The target is DNA polymerase subunit beta from Alphaproteobacteria.

Target sequence, possibly a single domain, whose residues carry no prefix: MALRDDLHSRREQLIAIAARHGATNLRLFGSVLRHEERPDSDVDLLIDMAEDRGFGDYLALVEELEDALSRRVDVVIERSLSPHFRPYIEAEAQPL

Starting antibody Fv, numbered sequentially along its heavy (H:) and light (L:) chains: VH: QVQLVQSGAEVKKPGASVKVSCKASGYIFAYDFIHWVRQAPGQGLEWMGRISLGDDYIKYAPRLQDRVTMTRDTSTSTVYMELSSLRSEDTAVYYCARDDGDPAGGLAYWGQGTTVTVSS VL: DVVMTQSPLSLPVTLGQPASISCKSSQSLQRKYVPTLLNWFQQRPGQSPRRLIYEASKRASGVPDRFSGSGSGTDFTLKISRVEAEDVGVYYCMQILQLPWTFGQGTRLEIK

In silico complex, binder last:
Amino acid sequence: MALRDDLHSRREQLIAIAARHGATNLRLFGSVLRHEERPDSDVDLLIDMAEDRGFGDYLALVEELEDALSRRVDVVIERSLSPHFRPYIEAEAQPL
Amino acid sequence: QVQLVQSGAEVKKPGASVKVSCKASGYIFAYDFIHWVRQAPGQGLEWMGRISLGDDYIKYAPRLQDRVTMTRDTSTSTVYMELSSLRSEDTAVYYCARDDGDPAGGLAYWGQGTTVTVSS
Amino acid sequence: DVVMTQSPLSLPVTLGQPASISCKSSQSLQRKYVPTLLNWFQQRPGQSPRRLIYEASKRASGVPDRFSGSGSGTDFTLKISRVEAEDVGVYYCMQILQLPWTFGQGTRLEIK
């Protein structure tokens, strides 16, 4: 099963993890979205983070996602995207 | 202004437990994290774990997870760190510290420290 | 655990001269789309630690501009352009990329 399909089948679990830490609008991007992942590729996720959540929530979210997926997860908060990367990531990112 | 005020010094015998409090005042968010860091005399800093003020998230350093317990009282914005089965090497100053809201920050604000001495 | 190694551990400096402290991590602190999560702390004698630098190179609020941080990957440096008497203390680097969070051993800065 491709990693993207596995993520989709688990989307309710991942959304619940995100909600506990104030994260919404989970979107996949990067090599897993494009079916170009290697066996050791990380999962790249783009999210919205509630404004009353901070650095500790971000770290907790990453930990729980990595535990759930048994692999490295790079979580990007959309409002924190640099203007350099924003057009490319936002153009390709798709809901789980 | 954020302040973290810790409980006073403690002297304990080996095998006992100690419970240190850390009260956050000034500006407090519902989902803030409080960390505990200790420093043995003349030694460096050791991260012990963190606890959320707003939910059930707690994480302990693996070396201490069998002996440390962190709890909170949200009505008073106070967290507690309890260390059990005390040994002489647990003699240290225990600090609480708080993240700021910046995603890349960490341990922005520190309490005054609580000296715990373990001696027979 | 990520091991953080500082050098030197003892740093005597003449007032007004520069000081440089090295911190090396056992693995890269670089993660995609995330700033480098390395902090520097100062602990003056008898005081709690104080954050000086975050994201490897950004000064915390209220920190004089004679303090600067640099580095990436596994190699990081804290510099003080002109050491003042109030800079006496112990300096720690800390990584916050991976739990457990870990500190360097500390560098004791003294005026000689």

The structures and the effects on binding all come from computation, not from measurement.

## Round 1: H-to-L interface loop CDR-L3, L:L99T

With L:L99T, predicted affinity increases sharply. The leucine only rests against target Glu63, whereas threonine keeps that contact and hydrogen-bonds to the glutamate through both side chain and backbone. A hydroxyl probably suits this carboxylate better than bare hydrocarbon, enough to outweigh losing the H:Tyr57 hydrogen bond to Glu63 and the packing of L:Arg31 on Arg72. This variant becomes the parent sequence.

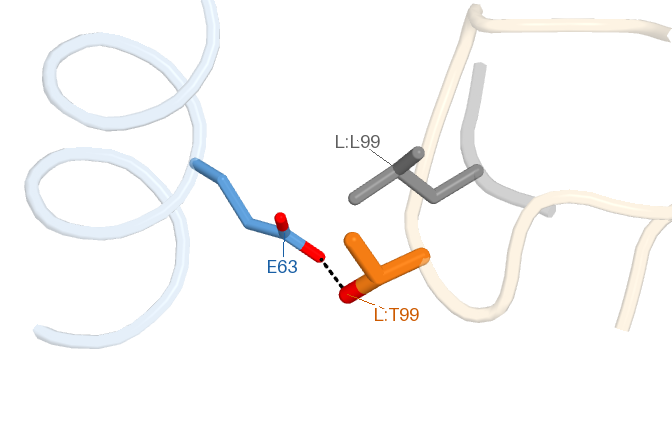
L:L99T beside Glu63, with the old side chain gray, the new one orange and the target blue. The close-ups each come from a single predicted structure, whose polar contacts are dashed; the text goes by what most predictions agree on, which may be fewer bonds.

## Round 2: H:D55R

Reversing a CDR-H2 charge with H:D55R weakens predicted binding. Aspartate forms a salt bridge with target Arg53 while sitting near Asp57. Arginine pairs with Asp57 instead and hydrogen-bonds to the Arg20 backbone, but brings its positive charge close to Arg53. Each thus has one attraction and one repulsion, and the Arg53 pairing appears more valuable.

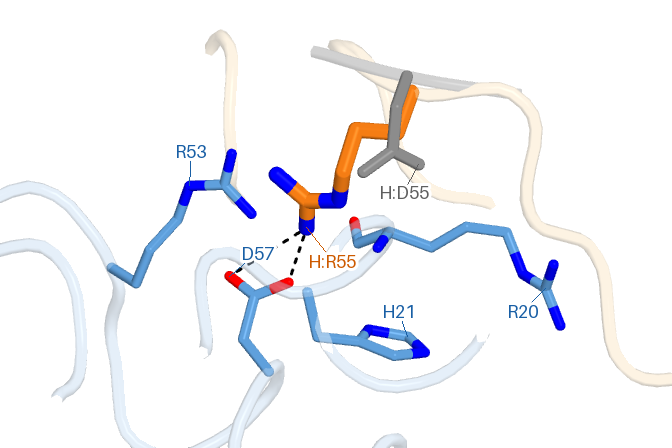
H:D55R among target Arg20, His21, Arg53 and Asp57.

## Round 3: H:F33K

H:F33K, in CDR-H1, leaves predicted affinity about the same, so the parent sequence stands. The ring lies against target Gly56 and Asp57; lysine runs along Asp57 and forms a salt bridge with it. Elsewhere, H:Tyr57 regains its hydrogen bond to Glu63, while L:Thr99 loses its backbone bond and H:Ala104 leaves Phe55. The gains and losses seem to cancel.

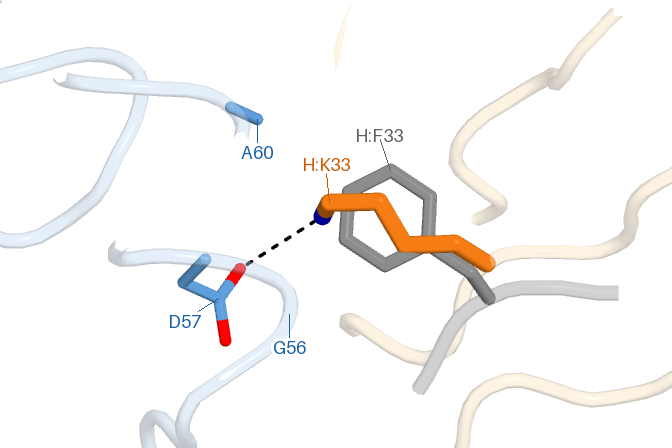
H:F33K with target Gly56, Asp57 and Ala60.

## Round 4: H:Y57A

The H:Y57A variant is less likely to bind, by the model. This CDR-H2 tyrosine covers the target's helical residues His21, Ala60 and Glu64, and alanine holds on to none of them. A new salt bridge from H:Lys59 to Glu63 apparently cannot replace that packing.

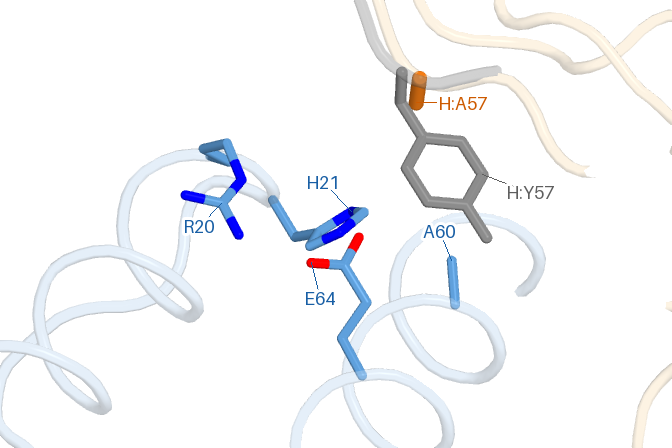
H:Y57A facing target Arg20, His21, Ala60 and Glu64.

## Round 5: H:D102F

Predicted binding is much weaker with H:D102F in CDR-H3. Both side chains merely graze target Phe55. Glu63 trades its bond to the L:Thr99 backbone for one to H:Tyr57, but that also happens in round 3 without a net penalty, so the contacts do not explain the drop.

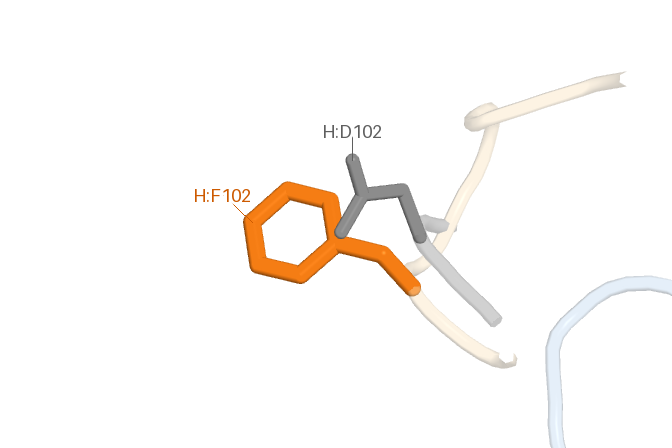
H:D102F, with no target residue near enough to draw.

## Round 6: H:R50F

Predicted affinity decreases with H:R50F. The CDR-H2 arginine forms a salt bridge with target Glu63, while phenylalanine finds no lasting partner, and H:Tyr57 also slips off Glu64. The likely cost is leaving an interface carboxylate without its countercharge.

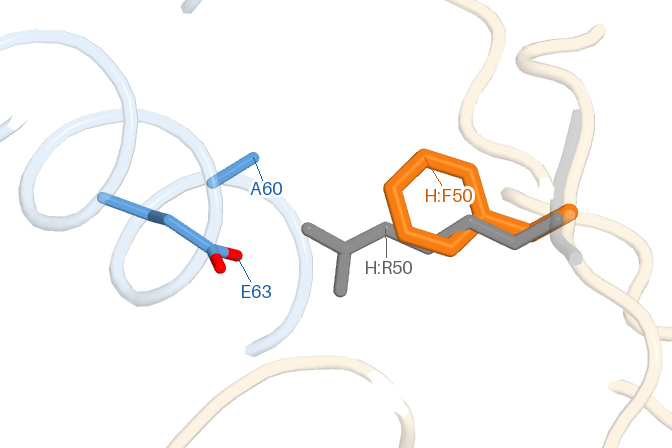
H:R50F near target Ala60 and Glu63.

## Round 7: H:F33T

H:F33T makes the design far less likely to bind, by the model. Threonine gives up the ring's packing on target Gly56 and Asp57 and only brushes the latter, while Glu63 swaps hydrogen bonds as in round 5. Since lysine is tolerated here, the position seems to need reach more than aromaticity.

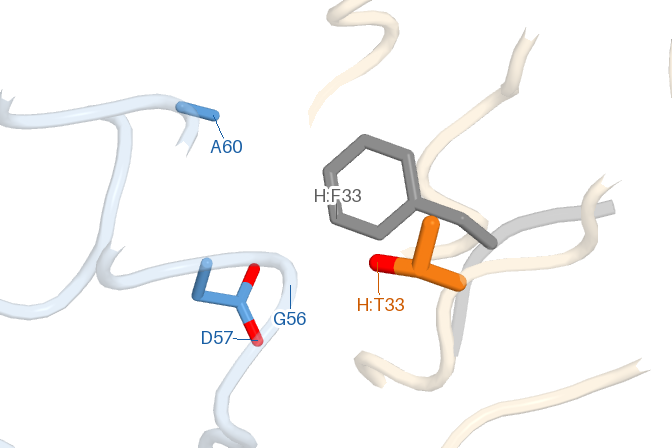
H:F33T opposite target Gly56, Asp57 and Ala60.

## Round 8: H:P103S

Predicted binding is stronger with H:P103S in CDR-H3. Proline and serine both make only glancing contact with target Phe55, so the contacts offer no explanation. Releasing proline's backbone constraint may let the loop settle more comfortably. The substitution joins L:L99T in the parent sequence.

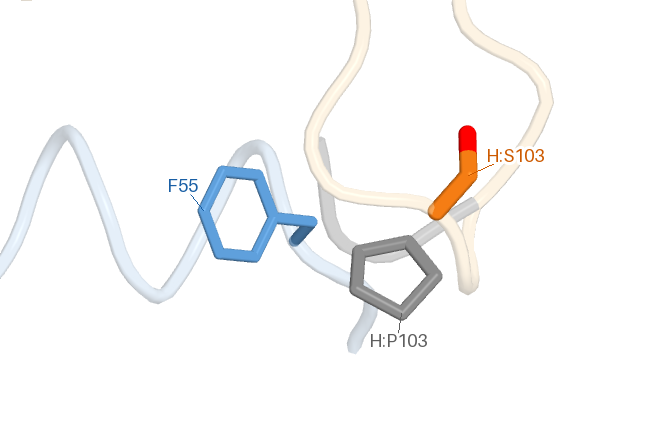
H:P103S next to target Phe55.

## Round 9: H:I28T

With H:I28T, predicted affinity is essentially unchanged. Neither residue at this CDR-H1 position engages the target steadily, which may be why the added polarity matters little. The parent sequence keeps isoleucine.

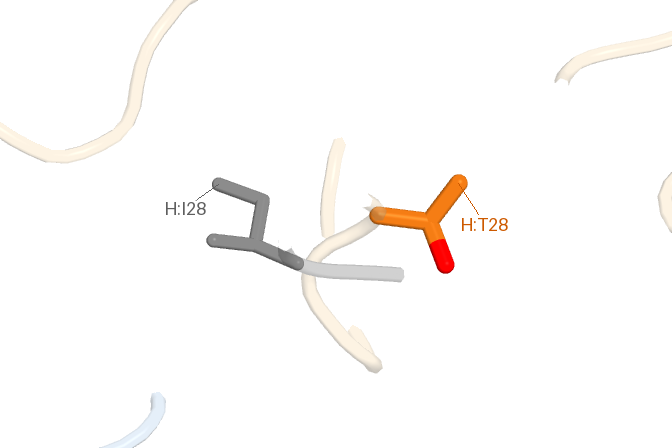
H:I28T, with no target residue in drawing range.

## Round 10: H:K59H

The H:K59H variant is about as likely to bind as the parent sequence, by the model, and is not carried forward. The CDR-H2 lysine only skims target Glu63, and histidine makes no persistent contact, so there seems little to lose.

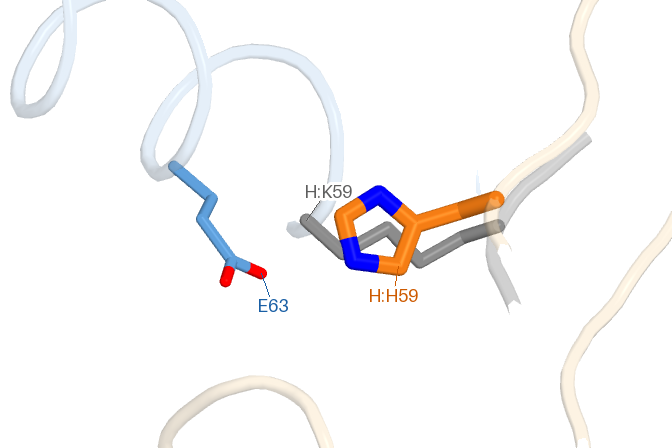
H:K59H alongside target Glu63.

## Round 11: L:Q30Y

L:Q30Y, in CDR-L1, decreases predicted affinity. Glutamine lightly touches target Arg72, and tyrosine loses even that. L:Val34 comes off Phe55, L:Ile96 comes off Leu59, and the L:Thr99 backbone bond goes, although H:Tyr57 and H:Lys59 pick up Glu63. The bulkier ring may be unsettling the light chain's hydrophobic packing.

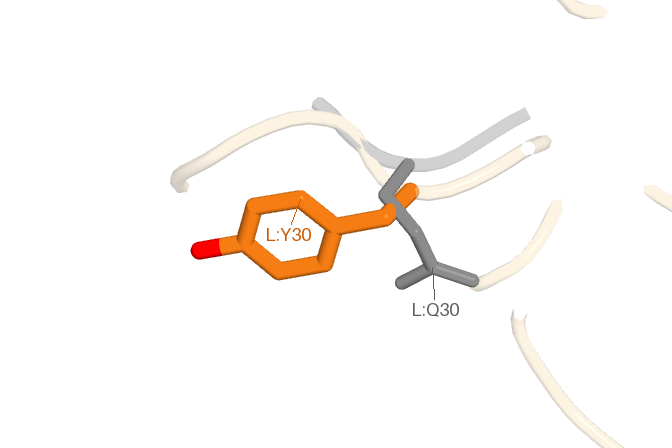
L:Q30Y, with no target residue close enough to show.

## Round 12: H:S103T

Predicted binding holds level with H:S103T. Threonine, like serine, scarcely reaches target Phe55. That fits the idea that round 8 owes more to removing proline than to serine itself, though a role for the shared hydroxyl remains possible. Serine stays.

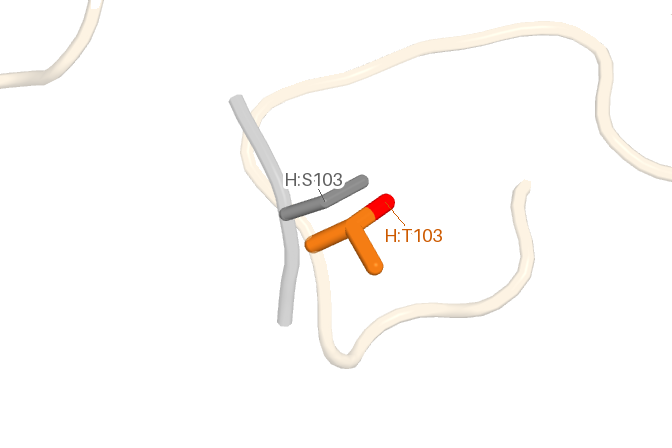
H:S103T, with the target too distant to draw.

## Round 13: H:L107F

H:L107F gives weaker predicted binding. Neither side chain has a stable target contact, but H:Gly101, in the same CDR-H3 loop, loses its main-chain hydrogen bond to the Phe55 backbone. The contacts around Glu63 also rearrange as in round 11. The larger ring plausibly acts indirectly, by shifting the loop.

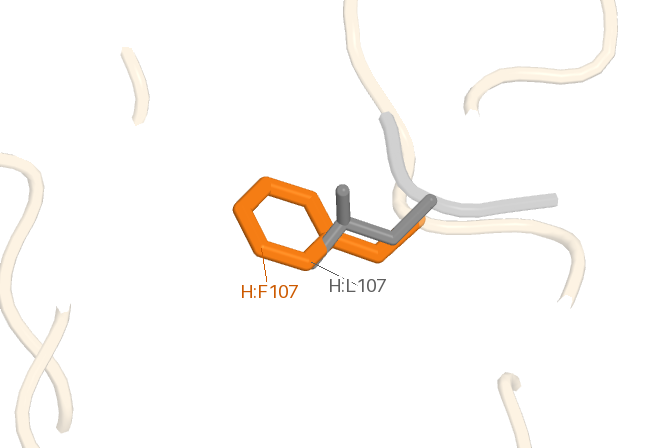
H:L107F, with no target residue near enough to appear.

## Round 14: L:K58N

L:K58N makes no appreciable difference to predicted affinity and is not kept. Neither lysine nor asparagine at this CDR-L2 site contacts the target consistently, so the charge looks dispensable.

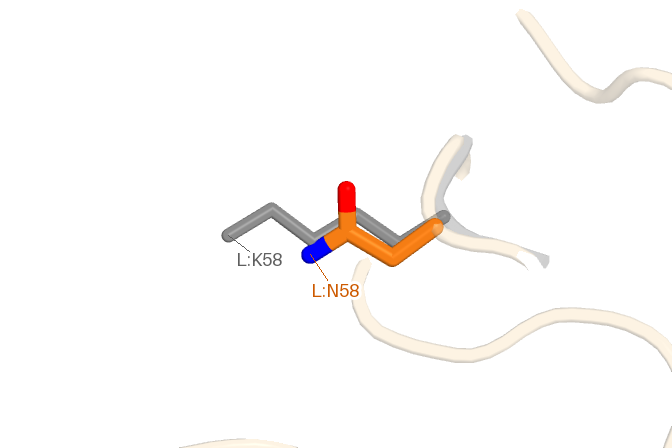
L:K58N, with the target out of drawing range.

## Round 15: L:Y33Q

After L:Y33Q in CDR-L1, predicted binding is much as before. Tyrosine lies against target Phe29, Asp74 and Val76 and hydrogen-bonds to Asp44. Glutamine keeps Val76 and adds Leu81, while H:Lys59 gains a salt bridge to Glu63. These may compensate, or the tyrosine may contribute less than its contacts suggest. The parent sequence is retained.

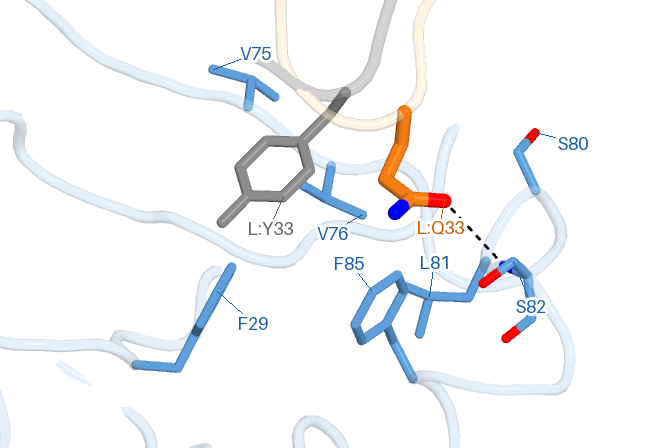
L:Y33Q amid target residues including Phe29, Val76 and Leu81.

## Round 16: L:L37G

With L:L37G, the design is less likely to bind, by the model. The CDR-L1 leucine sits against target Phe55, and glycine has no side chain to offer it. L:Val34 loses Phe55 too, and the Glu63 contacts shift as in round 11. Uncovering the target's aromatic ring is the probable cost.

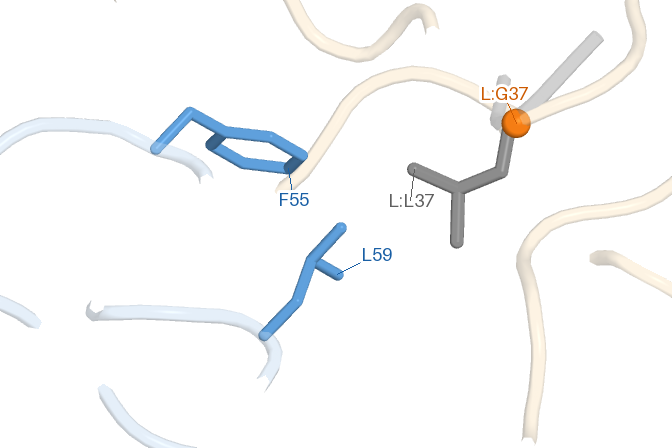
L:L37G by target Phe55 and Leu59.

## The resulting design and what the target wants

The best design carries L:L99T and H:P103S. Its predicted binding is much stronger than that of the start, and its interface is modelled with moderate confidence.

Final sequence: VH: QVQLVQSGAEVKKPGASVKVSCKASGYIFAYDFIHWVRQAPGQGLEWMGRISLGDDYIKYAPRLQDRVTMTRDTSTSTVYMELSSLRSEDTAVYYCARDDGDSAGGLAYWGQGTTVTVSS VL: DVVMTQSPLSLPVTLGQPASISCKSSQSLQRKYVPTLLNWFQQRPGQSPRRLIYEASKRASGVPDRFSGSGSGTDFTLKISRVEAEDVGVYYCMQILQTPWTFGQGTRLEIK

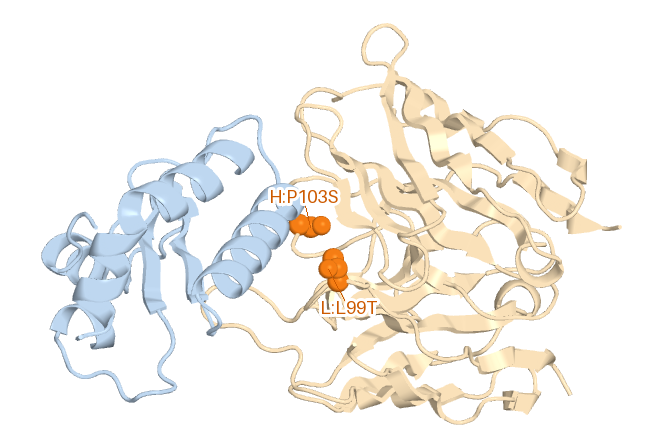
The whole final complex, with the target pale blue, the binder pale orange and the side chains from L:L99T and H:P103S as orange spheres.

The predictions favor polar partners for the helical Glu63: a hydrogen-bonding threonine at L:99 and a positively charged arginine at H:50. Around Phe55 they favor hydrophobic cover from L:Leu37, accompanied in the model by L:Val34, H:Ala104 and a backbone hydrogen bond from H:Gly101. They also prefer a large side chain such as tyrosine at H:57, one long enough to reach Asp57 at H:33 (phenylalanine or lysine), and aspartate over arginine at H:55, facing Arg53. At H:103, serine or threonine is preferred to proline.

H:28, H:59, L:58 and even the well-connected L:33 tolerate the substitutions tried. The predictions argue against shortening H:33, H:57 or L:37, and against aromatic replacements at H:50, H:102, H:107 or L:30. The last three hardly touch the target, so a position with little contact is not necessarily free to change.